Charge and grease at an acidic edge of YtxJ: a nanobody designed in silico

The chemical problem here was a surface crowded with acidic side chains and broken up by only small nonpolar patches. Carboxylates hold water tightly, so a binder has to repay them for losing it, while the nonpolar patches reward close, well-fitted contact. The target was the bacillithiol system protein YtxJ from Bacteria, and the binder was a nanobody, a single antibody domain that reaches its target mainly through three loops, CDR1, CDR2 and CDR3. Every structure and every outcome described below was computed; none was measured.

Target sequence: METVKSIQQLKELLKSEEEFILLKHSLTCPISASAKGEAENFERSSDTPVYFIPIQEARDVSQFAAEELKISHESPQAFYIKDGSVEWDATHFDITKENLDKAVIS

Starting nanobody sequence: QVQLQESGGGLVQAGGSLRLSCAASGRTSSLRSMGWFRQAPGKEREFVAAVGWILGSTYYADSVKGRFTISRDNAKNTVFLQMNSLKPEDTAVYYCAGRNRGRILKNPERVDYWGKGTQVTVSS

A model of the two together, with the target as the first chain:
Amino acid sequence: METVKSIQQLKELLKSEEEFILLKHSLTCPISASAKGEAENFERSSDTPVYFIPIQEARDVSQFAAEELKISHESPQAFYIKDGSVEWDATHFDITKENLDKAVIS
Amino acid sequence: QVQLQESGGGLVQAGGSLRLSCAASGRTSSLRSMGWFRQAPGKEREFVAAVGWILGSTYYADSVKGRFTISRDNAKNTVFLQMNSLKPEDTAVYYCAGRNRGRILKNPERVDYWGKGTQVTVSS
């Protein structure tokens, strides 16, 4: 499991990663803990990498993501990104292993 | 085209250590991660360890956690696998692996480049 800690890291992921899941999560929210667990389960069985933004430790990265992807901030919030573009996004209880699996298949 | 060259394999007694190296050459500017797989006689090739370029994160198979350490030297496009507390079941051909986009994942079919392999033999 890999954590994005700077805007520069996120910019480089958007530029050079073929595809990935990006999960913004709160360190203090039970819904975020559930979403993180679902993403970890997805990562265990998938070839699509998952990257995490812990909002309390990386507020600038979280805000940059909302601005760059042009999708309003939510917590937790997941994106499937392919070649620098958002192909799918979800928030809160919609962040499940099943929905992540469906998103990357398409 | 990227070429991967392993070195550092050999024979070692159980409990001993070895350090494998893998140097990448050729069109390495597209390379985004490197790692190691291994294949014991009669078994399928299995993931051992990987490191990604963007975040520097490391990733290990459960069977080697706490005993093996992967590291990299980005200036030379070289990765190392420090193998400590070796066991006879670690005996295998160790293959360096490279991937152009994204990190190396556990599935060997997603690997873009393979080295030729280096034999590691751990005697009891």
């Amino acid at each position: 499991m890999e954590t994005v800690k700077s805007i520069q890291q996120l910019k480089e992921l958007l530029k050079s990663e073929e595809e990935f899941i990006l999960l913004k999560h709160s360190l203090t929210c039970p819904i975020s803990a559930s979403a993180k667990g679902e993403a970890e389960n997805f990562e265990r069985s998938s070839d699509t990498p998952v990257y995490f933004i812990p909002i309390q430790e990386a507020r600038d990265v979280s805000q940059f993501a909302a601005e760059e992807l042009k999708i309003s901030h939510e917590s937790p919030q997941a994106f499937y990104i392919k070649d620098g573009s958002v192909e799918w996004d979800a928030t809160h209880f919609d962040i499940t292993k099943e929905n992540l699996d469906k998103a990357v298949i398409s | 085209q990227v070429q991967l060259q392993e070195s550092g394999g050999g024979l070692v007694q159980a409990g001993g250590s070895l350090r494998l190296s893998c140097a990448a050459s050729g069109r390495t500017s597209s390379l985004r991660s490197m790692g190691w797989f291994r294949q014991a006689p009669g078994k399928e090739r299995e993931f051992v360890a990987a490191v990604g370029w963007i975040l520097g994160s490391t990733y290990y198979a459960d069977s080697v956690k706490g005993r093996f350490t992967i590291s990299r030297d980005n200036a030379k496009n070289t990765v190392f696998l420090q193998m400590n507390s070796l066991k006879p079941e670690d005996t295998a051909v160790y293959y360096c692996a490279g991937r152009n986009r994204g990190r190396i994942l556990k599935n060997p079919e997603r690997v873009d480049y393979w080295g030729k392999g280096t034999q590691v033999t751990v005697s009891s």

Residues are numbered sequentially along each chain, not by an antibody scheme. The site runs from Glu2 and Thr3 through a helical stretch with Gln9, Glu12, Leu13 and Ser16, into Glu17, Glu18 and Glu19, with Asp47, Thr48, Pro49 and Tyr51 alongside. The starting nanobody could not be placed on the target with any confidence, so its contacts were unknown. Each variant was compared with the working design, meaning the best one so far.

The first variant carried Ser57Leu, in CDR2. If Ser57Leu were engineered into this binder, the target was predicted to find it a looser partner. The swap replaced a small polar side chain with a larger nonpolar one, but neither version had a dependable pose, so no contact explains the result. Ser57 stayed.

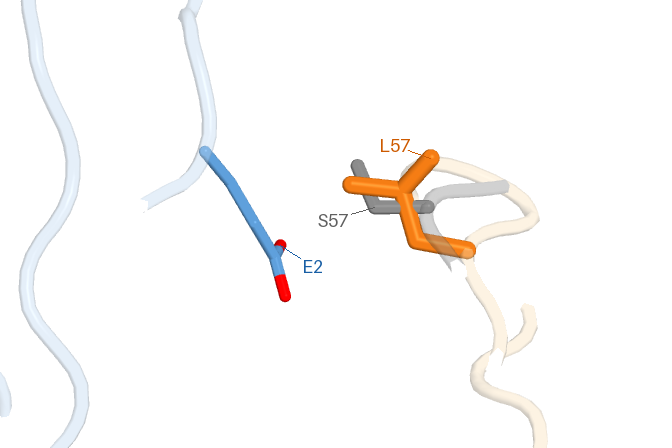
Close-up of the binder swap Ser57Leu near target residue Glu2, with the old side chain gray, the new one orange and the target blue. Throughout, dashed lines are the polar contacts of just the one model drawn; some don't hold up in repeat predictions, and the text doesn't count them.

Next came Leu55Trp, also in CDR2. The modeling suggested that Leu55Trp, versus the working design, loosened binding to the target. Both side chains are nonpolar, but tryptophan is much bulkier, and the extra size may have been hard to fit. With no reliable pose on either side, that remains a guess. Leu55 was kept.

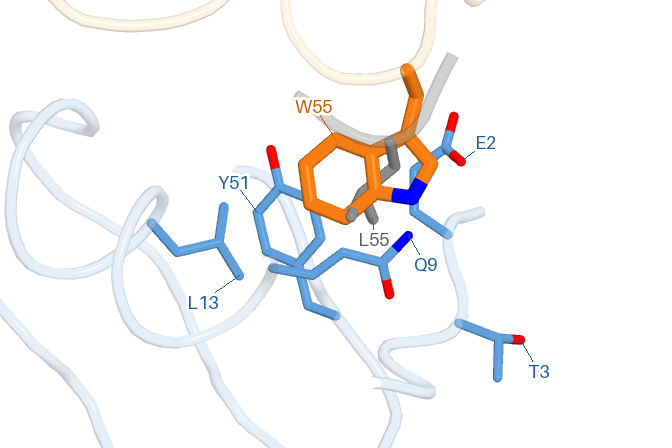
Close-up of the binder swap Leu55Trp, with target residues Glu2, Thr3, Gln9, Leu13 and Tyr51 drawn.

Arg110Phe moved to CDR3. In silico, Arg110Phe was expected to lower affinity for the target. Its contacts could not be read before or after, but the swap removed a positive charge from a binder facing an acidic surface, which probably did not help. Arg110 stayed.

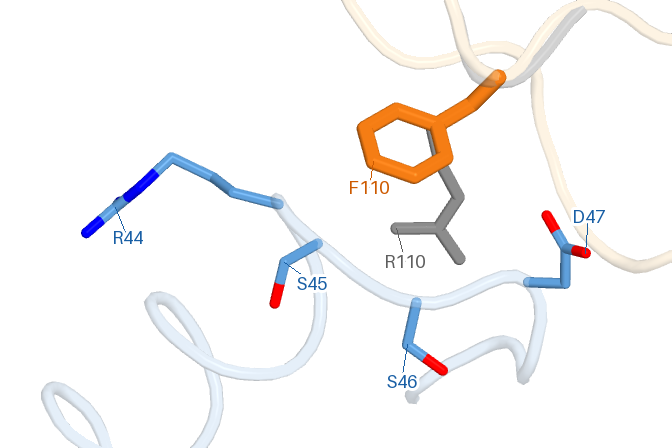
Close-up of the binder swap Arg110Phe, the old binder laid onto the new pose, with target residues Arg44, Ser45, Ser46 and Asp47 drawn.

Arg101Asn, also in CDR3, gave up a positive charge for a short, neutral, polar side chain. Under Arg101Asn, the predicted affinity of this binder hardly moved. The pose was still uncertain on both sides, so the contacts cannot say why. The working design was left unchanged.

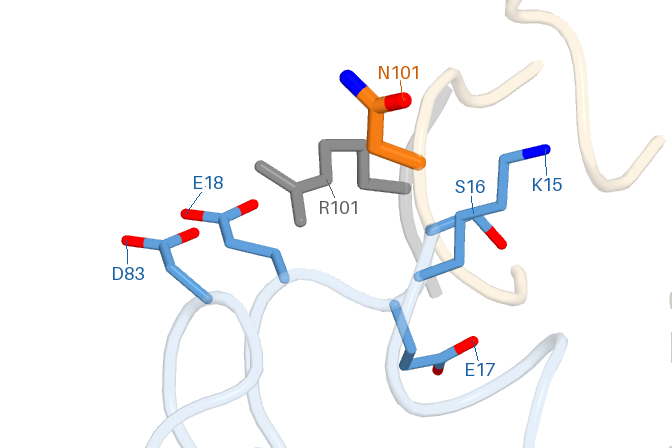
Close-up of the binder swap Arg101Asn, with target residues Lys15, Ser16, Glu17, Glu18 and Asp83 drawn.

The next variant was Leu105Arg, in CDR3. If Leu105Arg were engineered into this binder, the target was predicted to find it a tighter partner. Leu105 had no trustworthy contacts. Arg105 was modeled in salt bridges with target Glu17 and Glu19, with its side chain hydrogen-bonded to the backbone of Glu19 and lying against Asp47 and Pro49. A positive charge among carboxylates is the likely reason. Arg105 joined the working design.

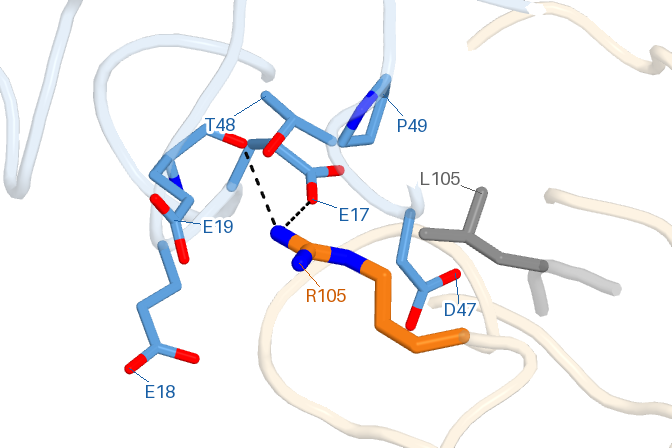
Close-up of the binder swap Leu105Arg, with target residues Glu17, Glu18, Glu19, Asp47, Thr48 and Pro49 drawn.

Arg105Gly then emptied that same position. The modeled complex suggested that Arg105Gly, versus the working design, loosened binding to the target. The salt bridges to Glu17 and Glu19 vanished, leaving a faint touch on Asp47. Elsewhere, binder Arg32 gained a hydrogen bond to Ser16 and Arg101 a backbone pairing with Glu18, while Arg103 lost its backbone hydrogen bond to Glu17 and Arg110 its salt bridge with Glu18. Losing the charged side chain probably outweighed the gains. Arg105 stayed.

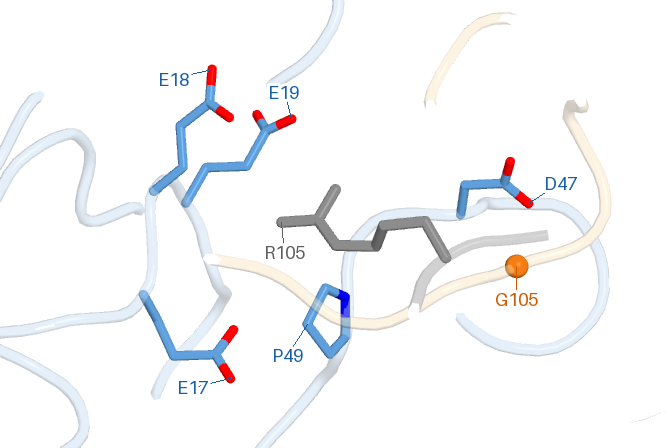
Close-up of the binder swap Arg105Gly, with target residues Glu17, Glu18, Glu19, Asp47 and Pro49 drawn.

Arg101His returned to CDR3, now with Arg105 in place. In silico, Arg101His was expected to lower affinity for the target by a wide margin. Arg101 had been modeled in a salt bridge with target Asp83; with histidine the pose itself became unreliable. Histidine is shorter and often uncharged near neutral pH, so it was probably a poor stand-in. Arg101 was retained.

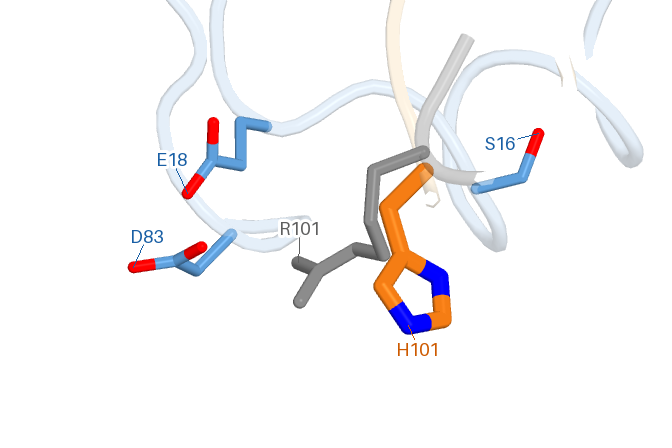
Close-up of the binder swap Arg101His, with target residues Ser16, Glu18 and Asp83 drawn.

Arg32Thr was in CDR1. Under Arg32Thr, the predicted affinity of this binder moved upward. Arg32 had rested against Ser16, and Thr32 scarcely reached it, so the gain did not come from a better local contact. Around it, Ile54 came to lie on Glu17, Arg101 paired backbone to backbone with Glu18, and the Arg105 side chain hydrogen-bonded to the backbone of Glu43. In exchange, Arg103 lost its backbone hydrogen bond to Glu17 and Arg105 its salt bridge with Glu19. These mixed changes do not settle the cause. Thr32 was carried forward.

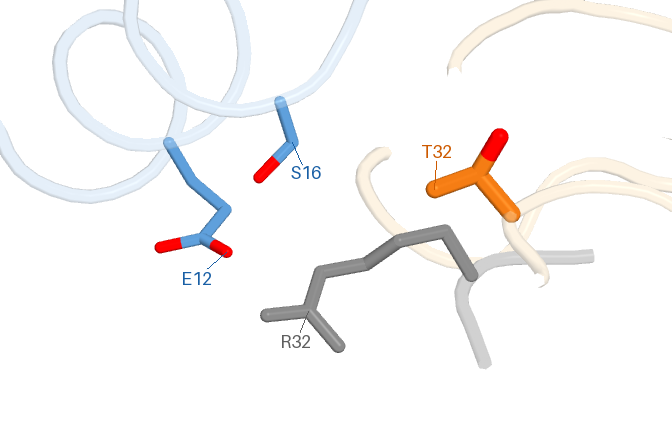
Close-up of the binder swap Arg32Thr, with target residues Glu12 and Ser16 drawn.

Lys106Arg, in CDR3, exchanged one positive side chain for another. If Lys106Arg were engineered into this binder, the target was predicted to find it a nearly unchanged partner. The lysine side chain had hydrogen-bonded to the backbone of target Arg44; in the variant, residue 106 used its own backbone to hydrogen-bond to Asp47. Keeping the charge may be why so little changed. Lys106 stayed.

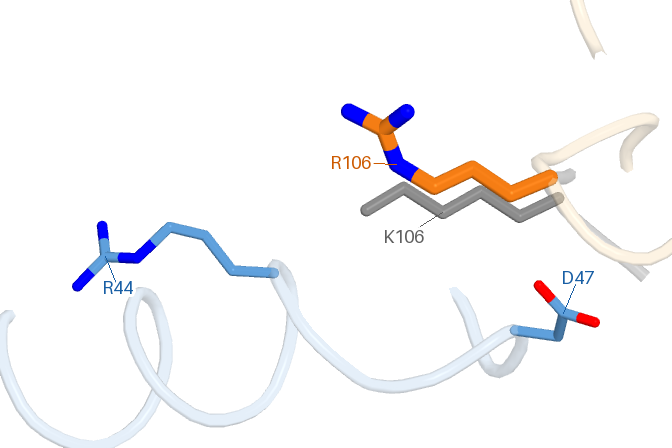
Close-up of the binder swap Lys106Arg, with target residues Arg44 and Asp47 drawn.

Trp53Phe, in CDR2, trimmed one aromatic side chain to a smaller one. The modeled complex suggested that Trp53Phe, versus the working design, tightened binding to the target. Neither side chain had a steady target contact, so any benefit was indirect. Gly102 gained a backbone pairing with Ser16, Arg103 regained its backbone hydrogen bond to Glu17 and Arg105 its salt bridge with Glu19, while Ile54 left Glu17 and Arg105 let go of the Glu43 backbone. Why a swap at position 53 would bring this about is not clear from the contacts. Phe53 was carried forward.

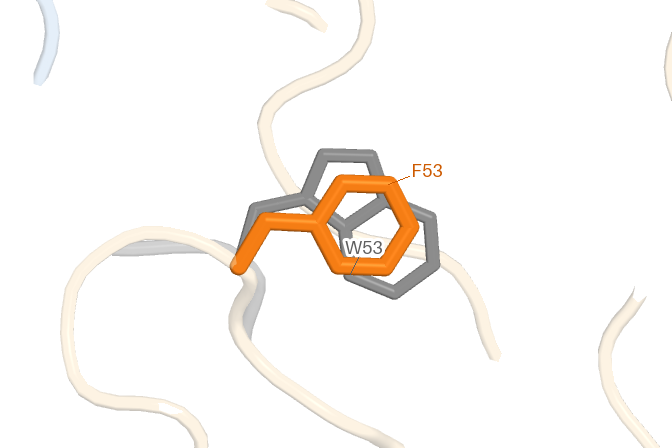
Close-up of the binder swap Trp53Phe, where no target residue is close enough to be drawn.

Arg101Met tested position 101 again. In silico, Arg101Met was expected to lower affinity for the target. In the working design Arg101 now paired backbone to backbone with Glu18, lay against it and formed a salt bridge with it. Methionine kept the first two contacts and lost the third, so the missing charge is the likeliest cause. Arg101 stayed.

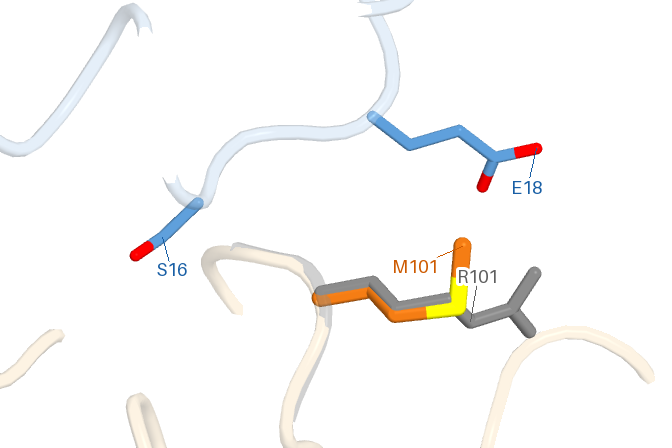
Close-up of the binder swap Arg101Met, with target residues Ser16 and Glu18 drawn.

Arg105His put a smaller, more weakly basic side chain at position 105. Under Arg105His, the predicted affinity of this binder moved sharply downward. Arg105 had bridged Glu19 and Asp47, hydrogen-bonded to the Asp47 backbone and lain against Glu19, Asp47 and Pro49. His105 kept contact with Asp47 and hydrogen-bonded to the backbone of Ser46, but formed no salt bridge. Gly102 and Arg103 also lost their backbone hydrogen bonds to Ser16 and Glu17. Weaker charge pairing probably contributed. Arg105 was retained.

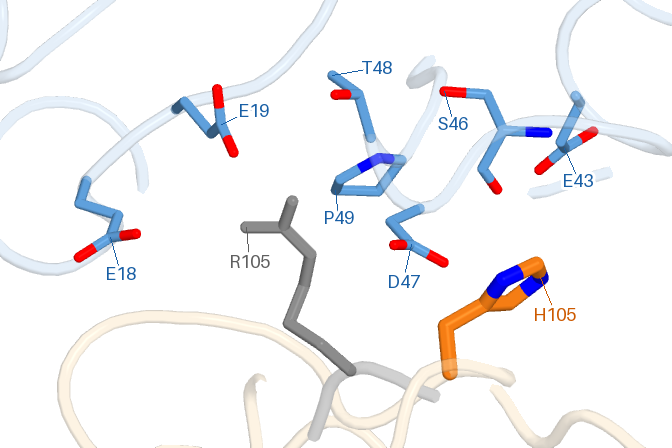
Close-up of the binder swap Arg105His, with target residues Glu18, Glu19, Glu43, Ser46, Asp47, Thr48 and Pro49 drawn.

Arg103Tyr, in CDR3, traded charge for an aromatic ring. If Arg103Tyr were engineered into this binder, the target was predicted to find it a much looser partner. Arg103 had formed a salt bridge with Glu2, a backbone hydrogen bond to Glu17 and a contact with Pro49; only the Pro49 contact survived. Arg105 also turned from Glu19 to Glu43. A neutral ring cannot replace the charge pairing with Glu2, which probably mattered. Arg103 stayed.

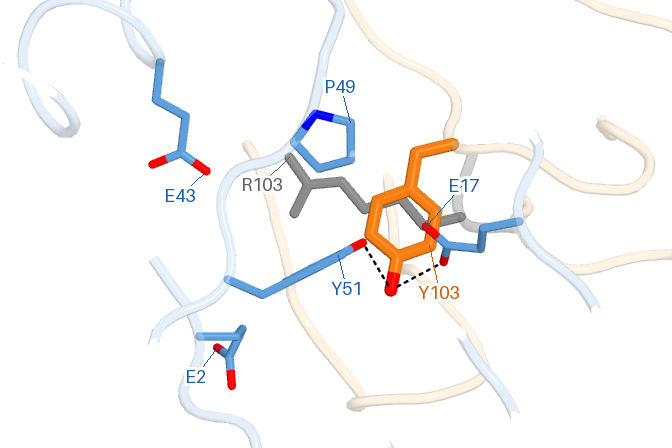
Close-up of the binder swap Arg103Tyr, with target residues Glu2, Glu17, Glu43, Pro49 and Tyr51 drawn.

Gly102Ser added a small polar side chain in CDR3. The modeled complex suggested that Gly102Ser, versus the working design, greatly loosened binding to the target. Gly102 had paired backbone to backbone with Ser16. Ser102 lost that pairing and only grazed Glu17 and Pro49, while Arg99 lost its salt bridge with Glu18. There may be little room for a side chain here. Gly102 stayed.

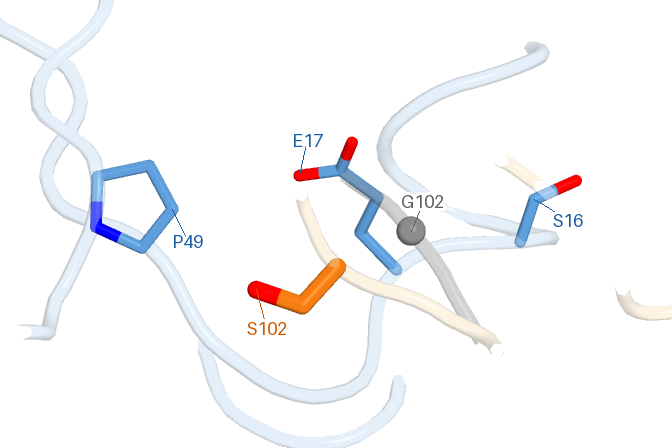
Close-up of the binder swap Gly102Ser, with target residues Ser16, Glu17 and Pro49 drawn.

Arg101Asn was then tried again, this time in a working design with a confident pose. In silico, Arg101Asn was now expected to lower affinity for the target. Asn101 kept the backbone pairing with Glu18 and its side chain hydrogen-bonded to the Ser16 backbone, but the salt bridge with Glu18 was gone. As with methionine, loss of charge is the probable reason. Arg101 stayed.

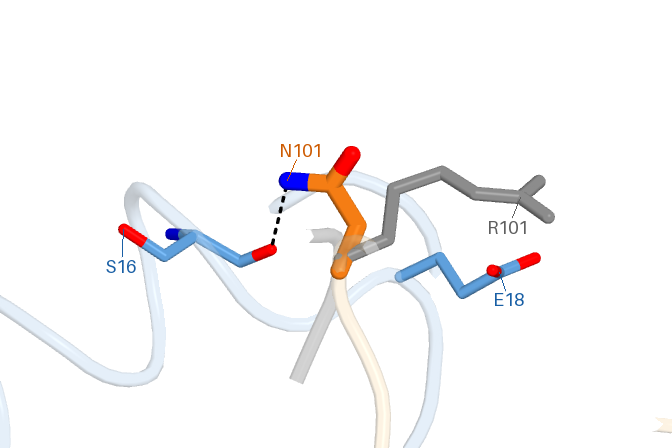
Close-up of the binder swap Arg101Asn in the later working design, with target residues Ser16 and Glu18 drawn.

Ile54Val, in CDR2, shortened a nonpolar side chain by one carbon. Under Ile54Val, the predicted affinity of this binder fell steeply. Ile54 had nestled against Gln9, Glu12 and Leu13; valine no longer reached Gln9. The backbone hydrogen bonds from Gly102 and Arg103 disappeared too, and Arg105 lost Glu19. The smaller side chain probably filled the site less well. Ile54 was kept.

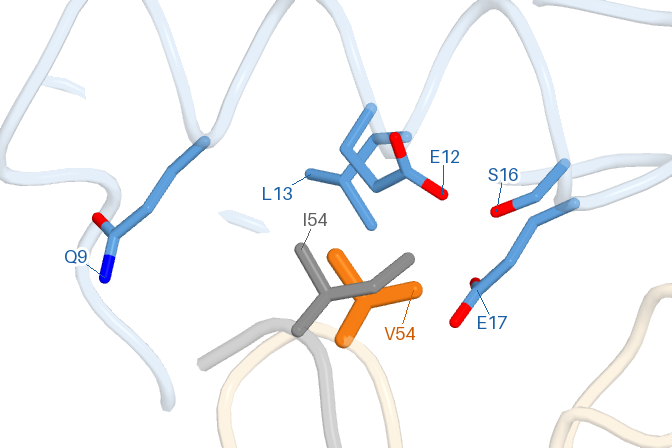
Close-up of the binder swap Ile54Val, with target residues Gln9, Glu12, Leu13, Ser16 and Glu17 drawn.

Leu55Asn replaced a nonpolar CDR2 side chain with a polar one. If Leu55Asn were engineered into this binder, the target was predicted to find it a far looser partner. Leu55 had lain against Glu2, Gln9 and Tyr51, and with asparagine no dependable pose remained. Losing nonpolar contact is the likely cost. Leu55 stayed.

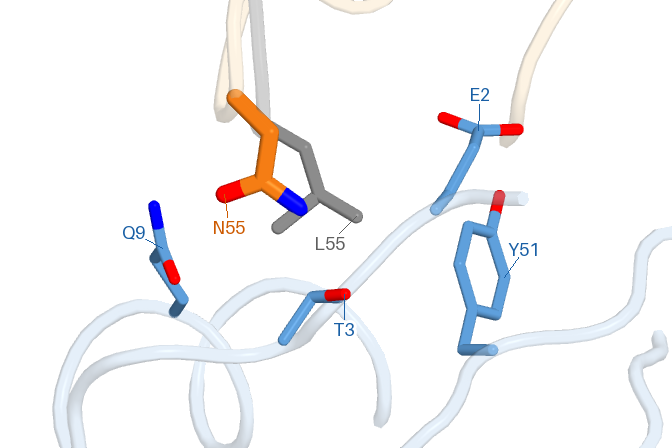
Close-up of the binder swap Leu55Asn, the variant laid onto the earlier design's pose, with target residues Glu2, Thr3, Gln9 and Tyr51 drawn.

Gly102Ala added just a methyl group. The modeling suggested that Gly102Ala, versus the working design, loosened binding to the target severely. The backbone pairing with Ser16 could no longer be placed with confidence, nor could the rest of the interface. Even this small addition may have been too large. Gly102 stayed.

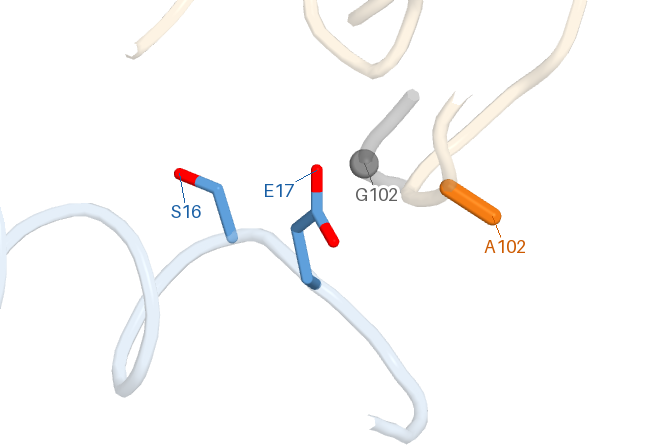
Close-up of the binder swap Gly102Ala, with target residues Ser16 and Glu17 drawn.

Gly102Thr put a branched side chain at the same position. In silico, Gly102Thr was expected to lower affinity for the target by a large margin. Again the pairing with Ser16 gave way to an unreliable pose, in keeping with a position that tolerates little bulk. Gly102 stayed.

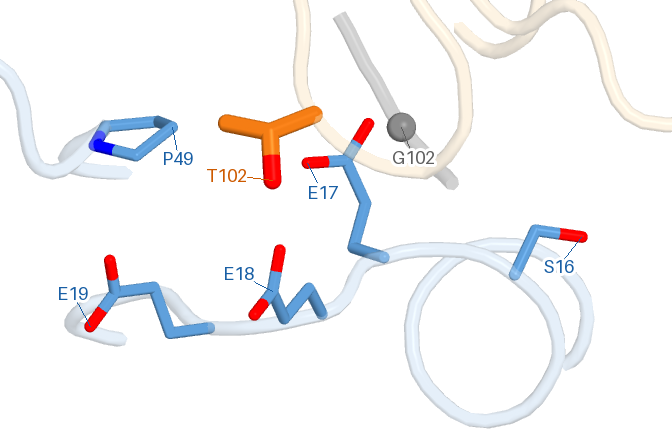
Close-up of the binder swap Gly102Thr, with target residues Ser16, Glu17, Glu18, Glu19 and Pro49 drawn.

The best design overall was therefore the starting nanobody with Leu105Arg, Arg32Thr and Trp53Phe. It was predicted to bind far better than the start, and with a confident interface.

Final nanobody sequence: QVQLQESGGGLVQAGGSLRLSCAASGRTSSLTSMGWFRQAPGKEREFVAAVGFILGSTYYADSVKGRFTISRDNAKNTVFLQMNSLKPEDTAVYYCAGRNRGRIRKNPERVDYWGKGTQVTVSS

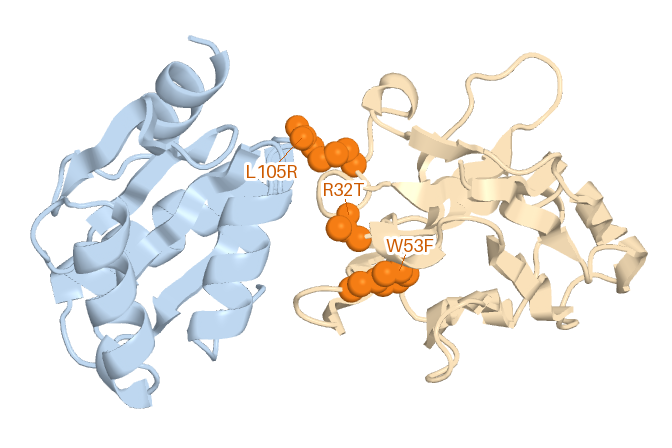
The whole final complex, with the target pale blue, the binder pale orange and the side chains that differ from the start shown as orange spheres.

For this target, the predictions favor a CDR3 rich in arginine. Position 105 wants a long, positively charged side chain for Glu19 and Asp47; leucine, glycine and histidine were all predicted to be weaker there. Arg101 and Arg103 answer Glu18 and Glu2, and neutral or weakly basic replacements are best avoided, although Arg101Asn made little difference before the pose was secure. Arg110, modeled with Glu18 and Glu19, is also worth keeping, while position 106 accepted lysine or arginine. Position 102 wants glycine, since alanine, serine and threonine were all predicted to be much worse.

In CDR2, the predictions favor isoleucine at 54 and leucine at 55 against the less charged part of the site: valine, asparagine and tryptophan all fared worse. Ser57, hydrogen-bonded to Glu2 in the final model, is better left small and polar. More arginine is not always better, since threonine was preferred over arginine at 32. That gain, like the one from phenylalanine at 53, has no clear explanation in the contacts and is best treated as an observation, not a rule.